Q: The target is acylphosphatase from an uncultured Oscillibacter species: MYLFQWLKNGGRQPDVRVPKGPPTPPGRRRYRFYGHVQFVGFRYEAKITVRQLGLTGWAQNQDDGTVIVEIEGETARIDKFLRVMRAVPRFEITEIWTEDLPLSGTETSFEVIG

The starting design is a 66-residue minibinder: MTNNEIIAKLEKALRDLVKPMFALEDKAAKLPKGAEEYIAIQATLGIMYQTQFNLIMDIVKRKEAQ

The two are predicted to dock like this:
Amino acid sequence: MYLFQWLKNGGRQPDVRVPKGPPTPPGRRRYRFYGHVQFVGFRYEAKITVRQLGLTGWAQNQDDGTVIVEIEGETARIDKFLRVMRAVPRFEITEIWTEDLPLSGTETSFEVIG
Amino acid sequence: MTNNEIIAKLEKALRDLVKPMFALEDKAAKLPKGAEEYIAIQATLGIMYQTQFNLIMDIVKRKEAQ
């Protein structure tokens, strides 16, 4: 139940005591993964991981050989997503570019695009 | 068995998935997406992706508990 409270609050209310649940604030993050990341099941592993963590967003192969993953939800879970993907031995990730984005609120699932 | 010994076994299981997963992914890449063999390989890979996730989460959880 506390997971959904931070979504409803949009941030702190200055004069109202809101129950501080365990969930971290919502965020949206774009990752660009470099390395041996296309055609090795990367986007499918991302989909499983995102689904298990209750995140939304999308993943897409890029023409330059990178994969972009945009995910939205609880910030602690977004951080865990990255830890899981970096732990997969068969993905030879050489570089990761990270960008914080404004919340979108438009997705209800995680889509593998392309 | 100690926690470190369990972690080592889980890490070995994770590494043991590398070659079979690459082999199945390569085989599927050579097949039409509607073929029965392609569908069967994708079902097997789906189980392996889930197994990989579960192993990683167990390893991470055990290391954080030390």
């Amino acid at each position: 139940m506390y997971l959904f409270q931070w979504l409803k609050n949009g941030g702190r209310q200055p004069d109202v005591r809101v129950p501080k649940g365990p969930p971290t604030p919502p965020g949206r993050r774009r990752y660009r993964f470099y390395g041996h990341v296309q055609f090795v099941g990367f986007r499918y592993e991302a989909k499983i991981t995102v689904r298990q963590l209750g995140l939304t967003g999308w993943a897409q192969n890029q023409d330059d050989g990178t994969v972009i993953v945009e995910i939205e939800g609880e910030t602690a879970r977004i951080d865990k997503f990255l830890r899981v993907m970096r732990a997969v031995p068969r993905f030879e990730i050489t570089e990761i570019w990270t960008e914080d984005l404004p919340l979108s609120g438009t997705e209800t699932s995680f889509e593998v695009i392309g | 068995m100690t926690n470190n010994e369990i972690i080592a076994k889980l890490e070995k299981a994770l590494r043991d998935l590398v070659k079979p997963m690459f082999a199945l992914e390569d085989k599927a890449a050579k097949l039409p997406k509607g073929a029965e063999e392609y569908i069967a390989i994708q079902a097997t890979l789906g189980i392996m992706y889930q197994t990989q996730f579960n192993l990683i989460m167990d390893i991470v959880k055990r290391k954080e508990a030390q």

Where do they meet?

A: Binder helix 1 lies against target loop residues V40, P89 and R90. Helix 2 runs across the target's helices, from Y44, E45 and I48 to K80 and V84. All structures and mutation effects here are computed, not measured.

Q: Binder E25 touches target V40 and forms a salt bridge with R90. Is E25D favourable for binding?

A: It is predicted to be strongly unfavourable. No reliable pose emerges. Aspartate keeps the charge but may be too short to reach the same partners.

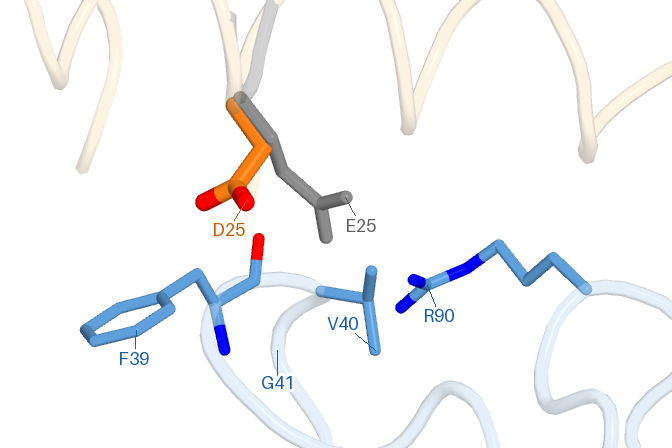
E25D overlaid on the parent's pose, with the old side chain gray, the new one orange, and target V40 and R90 blue. The close-ups each come from a single predicted structure, whose polar contacts are dashed; the text goes by what most predictions agree on, which may be fewer bonds.

Q: Consider E25I, Q52V and F53L together. Binder Q52 hydrogen-bonds to target E45, while F53 rests on target I48, T49, Q52 and V84. Does binding improve?

A: No, predicted binding declines sharply, again without a dependable pose. Losing polar partners may matter, but no single mutation can be blamed.

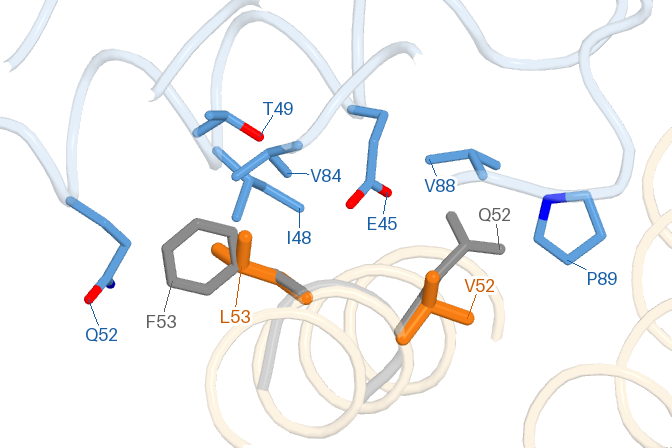
F53L and Q52V overlaid on the parent's pose, near target E45, I48 and V88.

Q: Does F53H alone, at that same patch, outperform the parent?

A: Yes, it is predicted to, and it becomes the parent. Histidine hydrogen-bonds to target E45 and Q52 while still touching I48 and T49, although binder Q52 loses its bond to E45. This partly polar patch seems to suit a small polar ring.

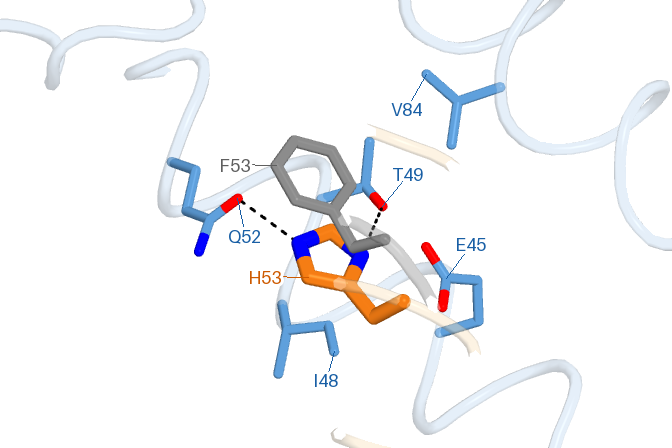
F53H among target E45, I48, T49 and Q52.

Q: Binder I56 now touches target V84 and V88. Is I56V favourable or unfavourable?

A: Favourable in the prediction, so it is kept. Valine retains both contacts and adds target A87, while binder E64 meets target K80. A smaller hydrophobic side chain may let the helix sit closer.

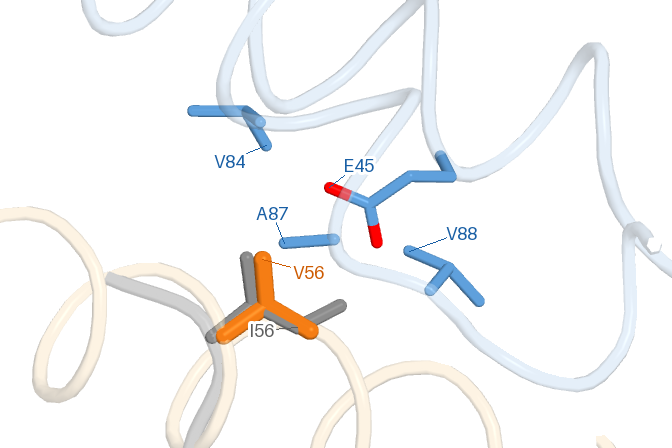
I56V beside target V84, A87 and V88.

Q: Binder Y49 covers target V40, G41 and Y44. Does Y49S improve binding?

A: No, modelled binding declines. Serine reaches only Y44, and binder F22 loses target V40. The ring probably supplies surface coverage that serine cannot.

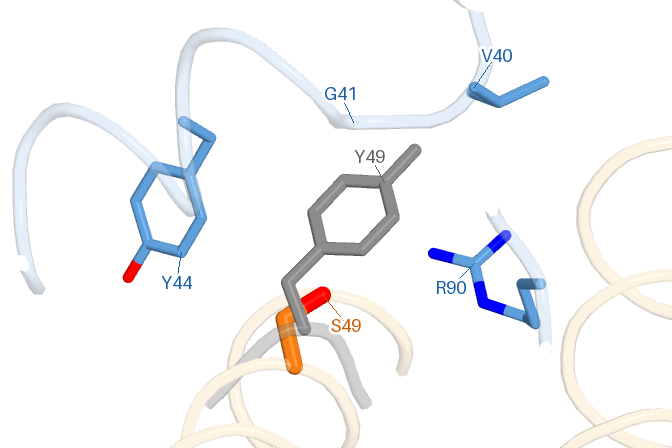
Y49S with target V40, G41 and Y44.

Q: Binder F22 contacts target H36, V40 and R90. Does F22L outperform the parent?

A: No, it is predicted to underperform. Leucine keeps only V40, and the pose shifts. An aromatic face likely fits better against histidine and arginine.

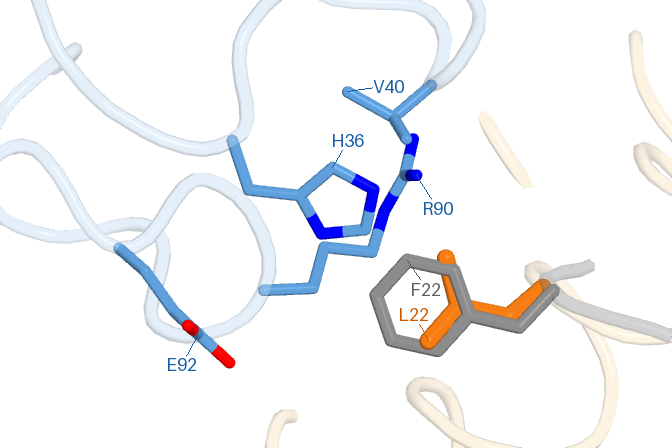
F22L near target H36, V40 and R90.

Q: Binder E64 forms salt bridges with target K80 and R83. Is E64D favourable or unfavourable?

A: Neither; it looks neutral in the prediction, and the parent stays. Aspartate bridges only to R83. The binder shifts and its V60 meets R83, perhaps offsetting the contacts lost.

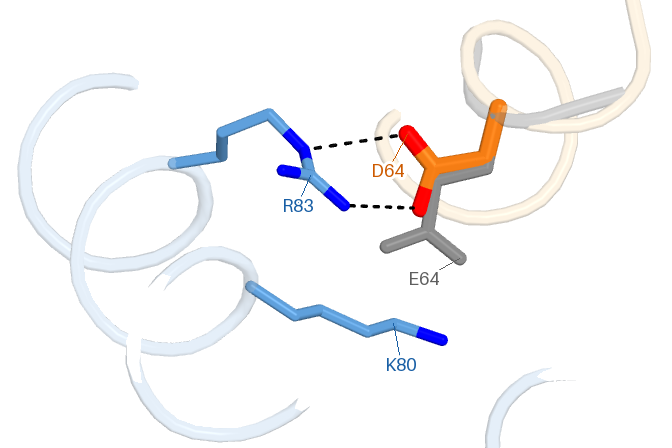
E64D near target K80 and R83, with the parent overlaid on the new pose.

Q: Now combine Q50K, K61D and E64D. Binder Q50 hydrogen-bonds to target Y44, and K61 lies against the target's likewise positive R17. Does binding improve?

A: Yes, predicted binding improves, and all three are carried forward. K50 only grazes Y44, D61 forms salt bridges with target R17 and K80, and D64 pairs with R83. Turning repulsion into attraction is a plausible reason, though this design does not isolate it.

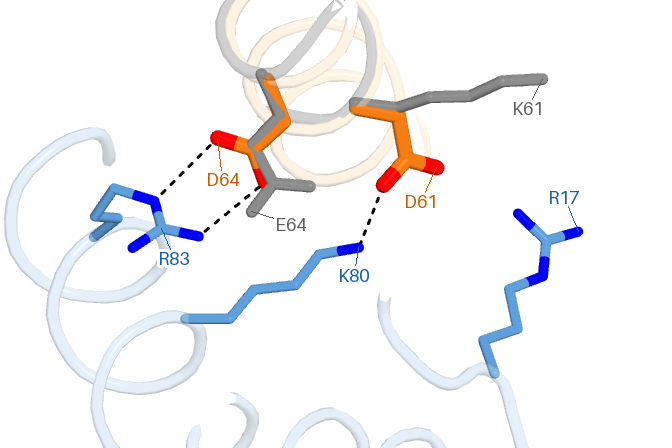
K61D and E64D near target R17, K80 and R83, with the parent overlaid on the new pose.

Q: Does K50Q, reverting the lysine that grazes target Y44, outperform this parent?

A: No, they are predicted to perform alike, so K50 stays. The hydrogen bond to Y44 returns without evident benefit. Since E64D alone also looks neutral, K61D probably explains the preceding gain.

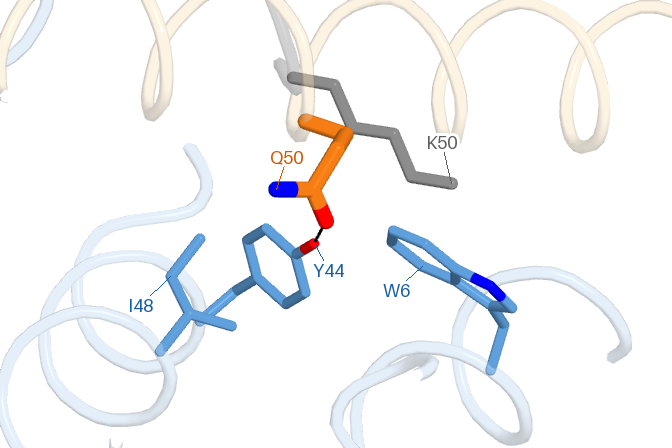
K50Q with target W6, Y44 and I48.

Q: Take F22V, V60M and D64S. In the parent, F22 touches target V40 and R90, V60 touches K80, R83 and V84, and D64 pairs with R83. Is the combination favourable?

A: It is computed to be very unfavourable. Methionine keeps the same neighbours, but V22 and S64 make no lasting contact with the target. Losing the ring may contribute, as F22L suggests, but the effects cannot be separated.

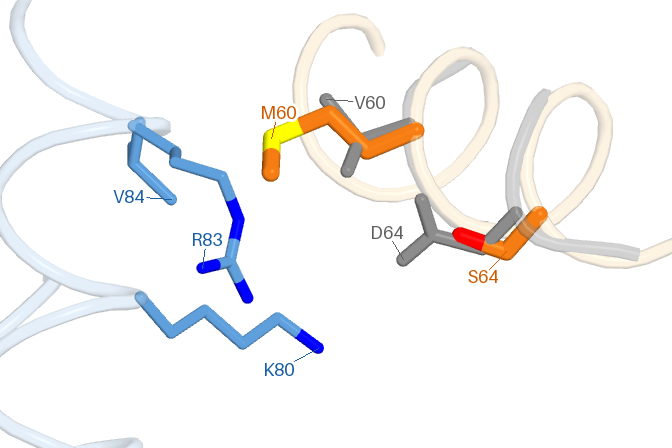
V60M and D64S near target K80, R83 and V84, with the parent overlaid on the new pose.

Q: K33, in the binder's loop, has no stable target contact. Does K33R improve binding?

A: No, predicted binding is on a par, and K33 stays. Arginine finds no lasting partner either, which likely explains the tie.

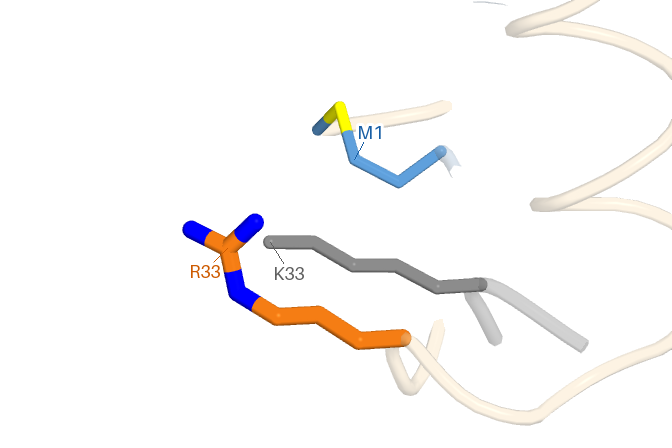
K33R with target M1.

Q: Binder H53 now hydrogen-bonds to target E45, T49 and Q52. Does H53Y outperform the parent?

A: No, it is predicted to fall far behind. Tyrosine touches target I48 and Q52 but makes none of those bonds. Its larger ring probably puts its polar group out of position.

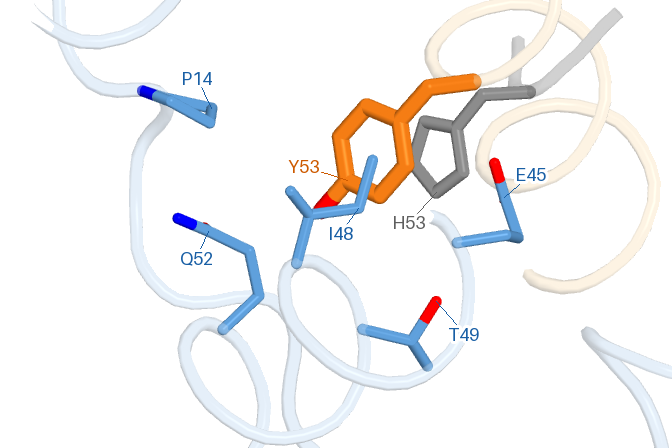
H53Y among target E45, I48, T49 and Q52.

Q: What about R15L, V56I and V60W? Binder R15 brushes target P89, V56 sits on V84, A87 and V88, and V60 on K80, R83 and V84. Are they favourable together?

A: They are predicted to be strongly unfavourable. L15 rests on P89, but I56 and W60 both miss V84. The pose moves, breaking the salt bridges from binder D61 to target K80 and from D64 to R83. Extra bulk may push helix 2 away.

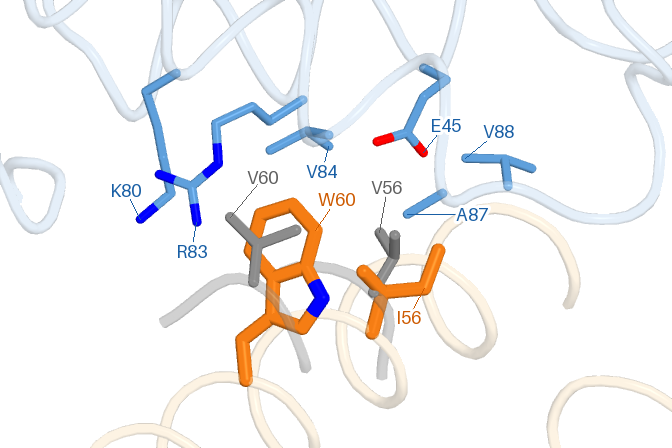
V56I and V60W near target K80, R83, V84 and A87.

Q: Binder L14 leans on target P89. Does L14S improve binding?

A: Yes, modelled binding improves, making this the parent. Serine still touches P89, now joined by binder R15 and Q52. Binder Y49 reaches target R90, while E25 loses its salt bridge there. The smaller residue may let the binder settle around this loop.

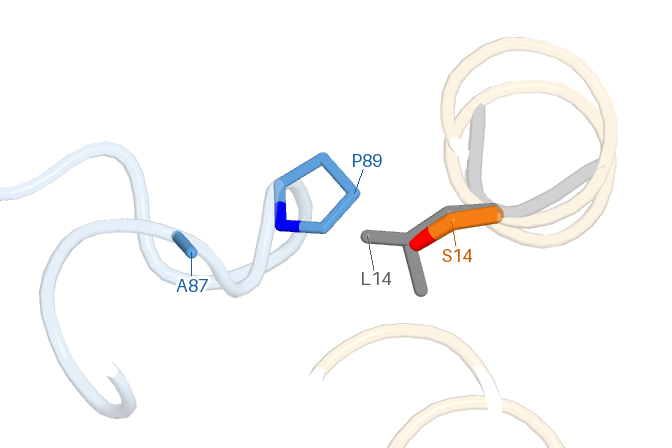
L14S beside target A87 and P89.

Q: Binder Q52 now touches target P89 and hydrogen-bonds to R90. Does Q52R outperform the parent?

A: No, it is expected to underperform. Arginine forms a salt bridge with target E45 but sits near the positive R90, and binder H53 loses its bond to target T49. These costs seem to outweigh the salt bridges gained here and elsewhere.

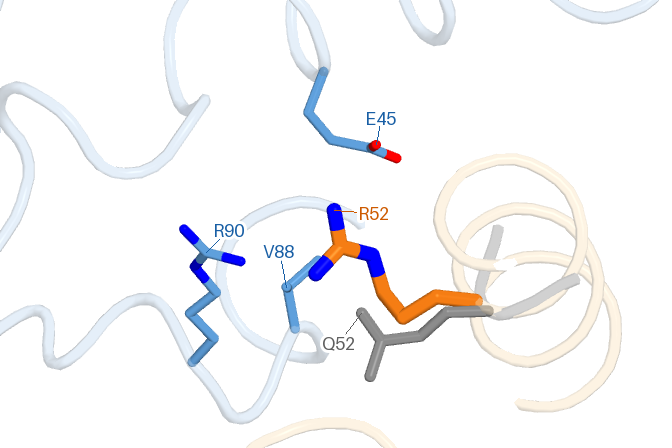
Q52R near target E45, V88 and R90, with the parent overlaid on the new pose.

Q: Consider S14V, R15T and M57W. Binder S14 and R15 touch target P89, and M57 touches target R17, Q52 and V84. Is this set favourable?

A: It is unfavourable in the prediction. V14 keeps P89, T15 hardly reaches it, and tryptophan spreads further, hydrogen-bonding to target Q52. However, binder Y49 loses target G41 and Y44, and H53 loses its bond to T49. Those losses may dominate, though which mutation causes them is unclear.

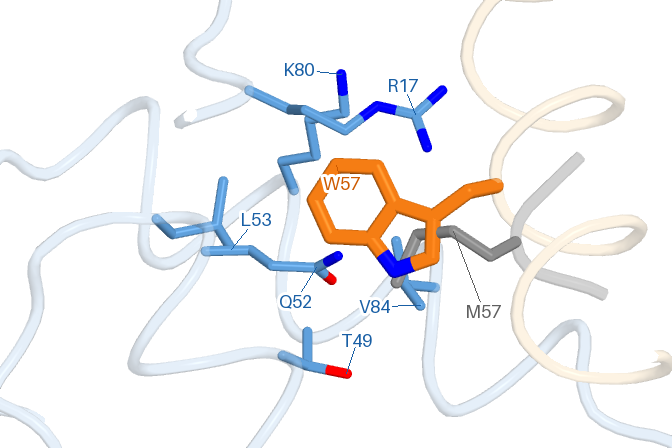
M57W among target R17, T49, Q52 and V84.

Q: H53M replaces the histidine bonded to target E45, T49 and Q52. Does binding improve?

A: No, predicted binding declines steeply. Methionine touches only E45 and I48, without hydrogen bonds. As with phenylalanine and tyrosine, packing alone seems a poor substitute for histidine's polar contacts.

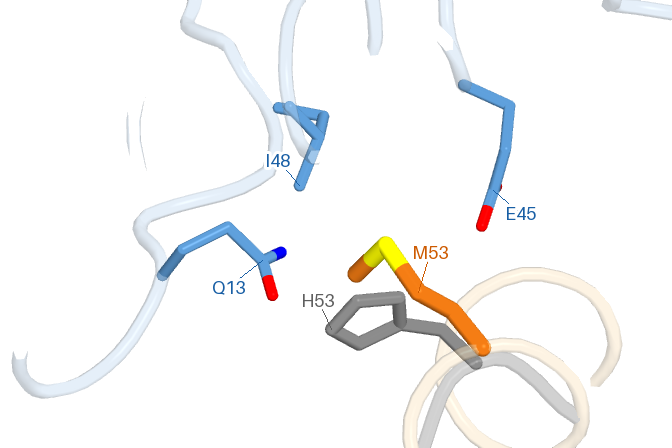
H53M near target E45 and I48, with the parent overlaid on the new pose.

Q: Which design ranks highest overall?

A: The one carrying L14S, Q50K, F53H, I56V, K61D and E64D. It has a confidently modelled interface and is predicted to bind far better than the start: MTNNEIIAKLEKASRDLVKPMFALEDKAAKLPKGAEEYIAIQATLGIMYKTQHNLVMDIVDRKDAQ

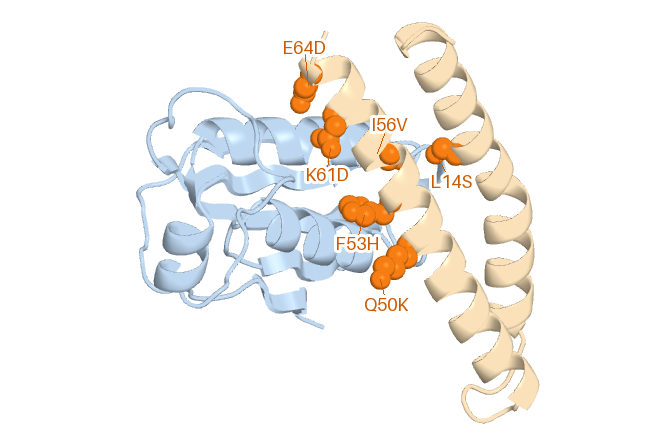
The final complex, with the target pale blue, the binder pale orange and the changed side chains as orange spheres.

Q: What does this target want from a binder?

A: The predictions favour histidine at binder position 53, bonding to target E45, T49 and Q52, and aromatic rings at 22 and 49, against the target's H36, V40, Y44 and R90. They favour compact residues elsewhere: valines at 56 and probably 60 over target V84, and serine at 14 beside target P89.

Glutamine at binder position 52 suits target R90, and acidic residues at 61 and 64 complement the target's basic R17, K80 and R83. The swaps at binder positions 33 and 50 make little difference.

The predictions argue against positive charge near target R17 or R90, added bulk around binder positions 56 to 60, and replacing the rings at 22, 49 or 53. They also caution against shortening binder E25, even though its salt bridge is absent from the final design.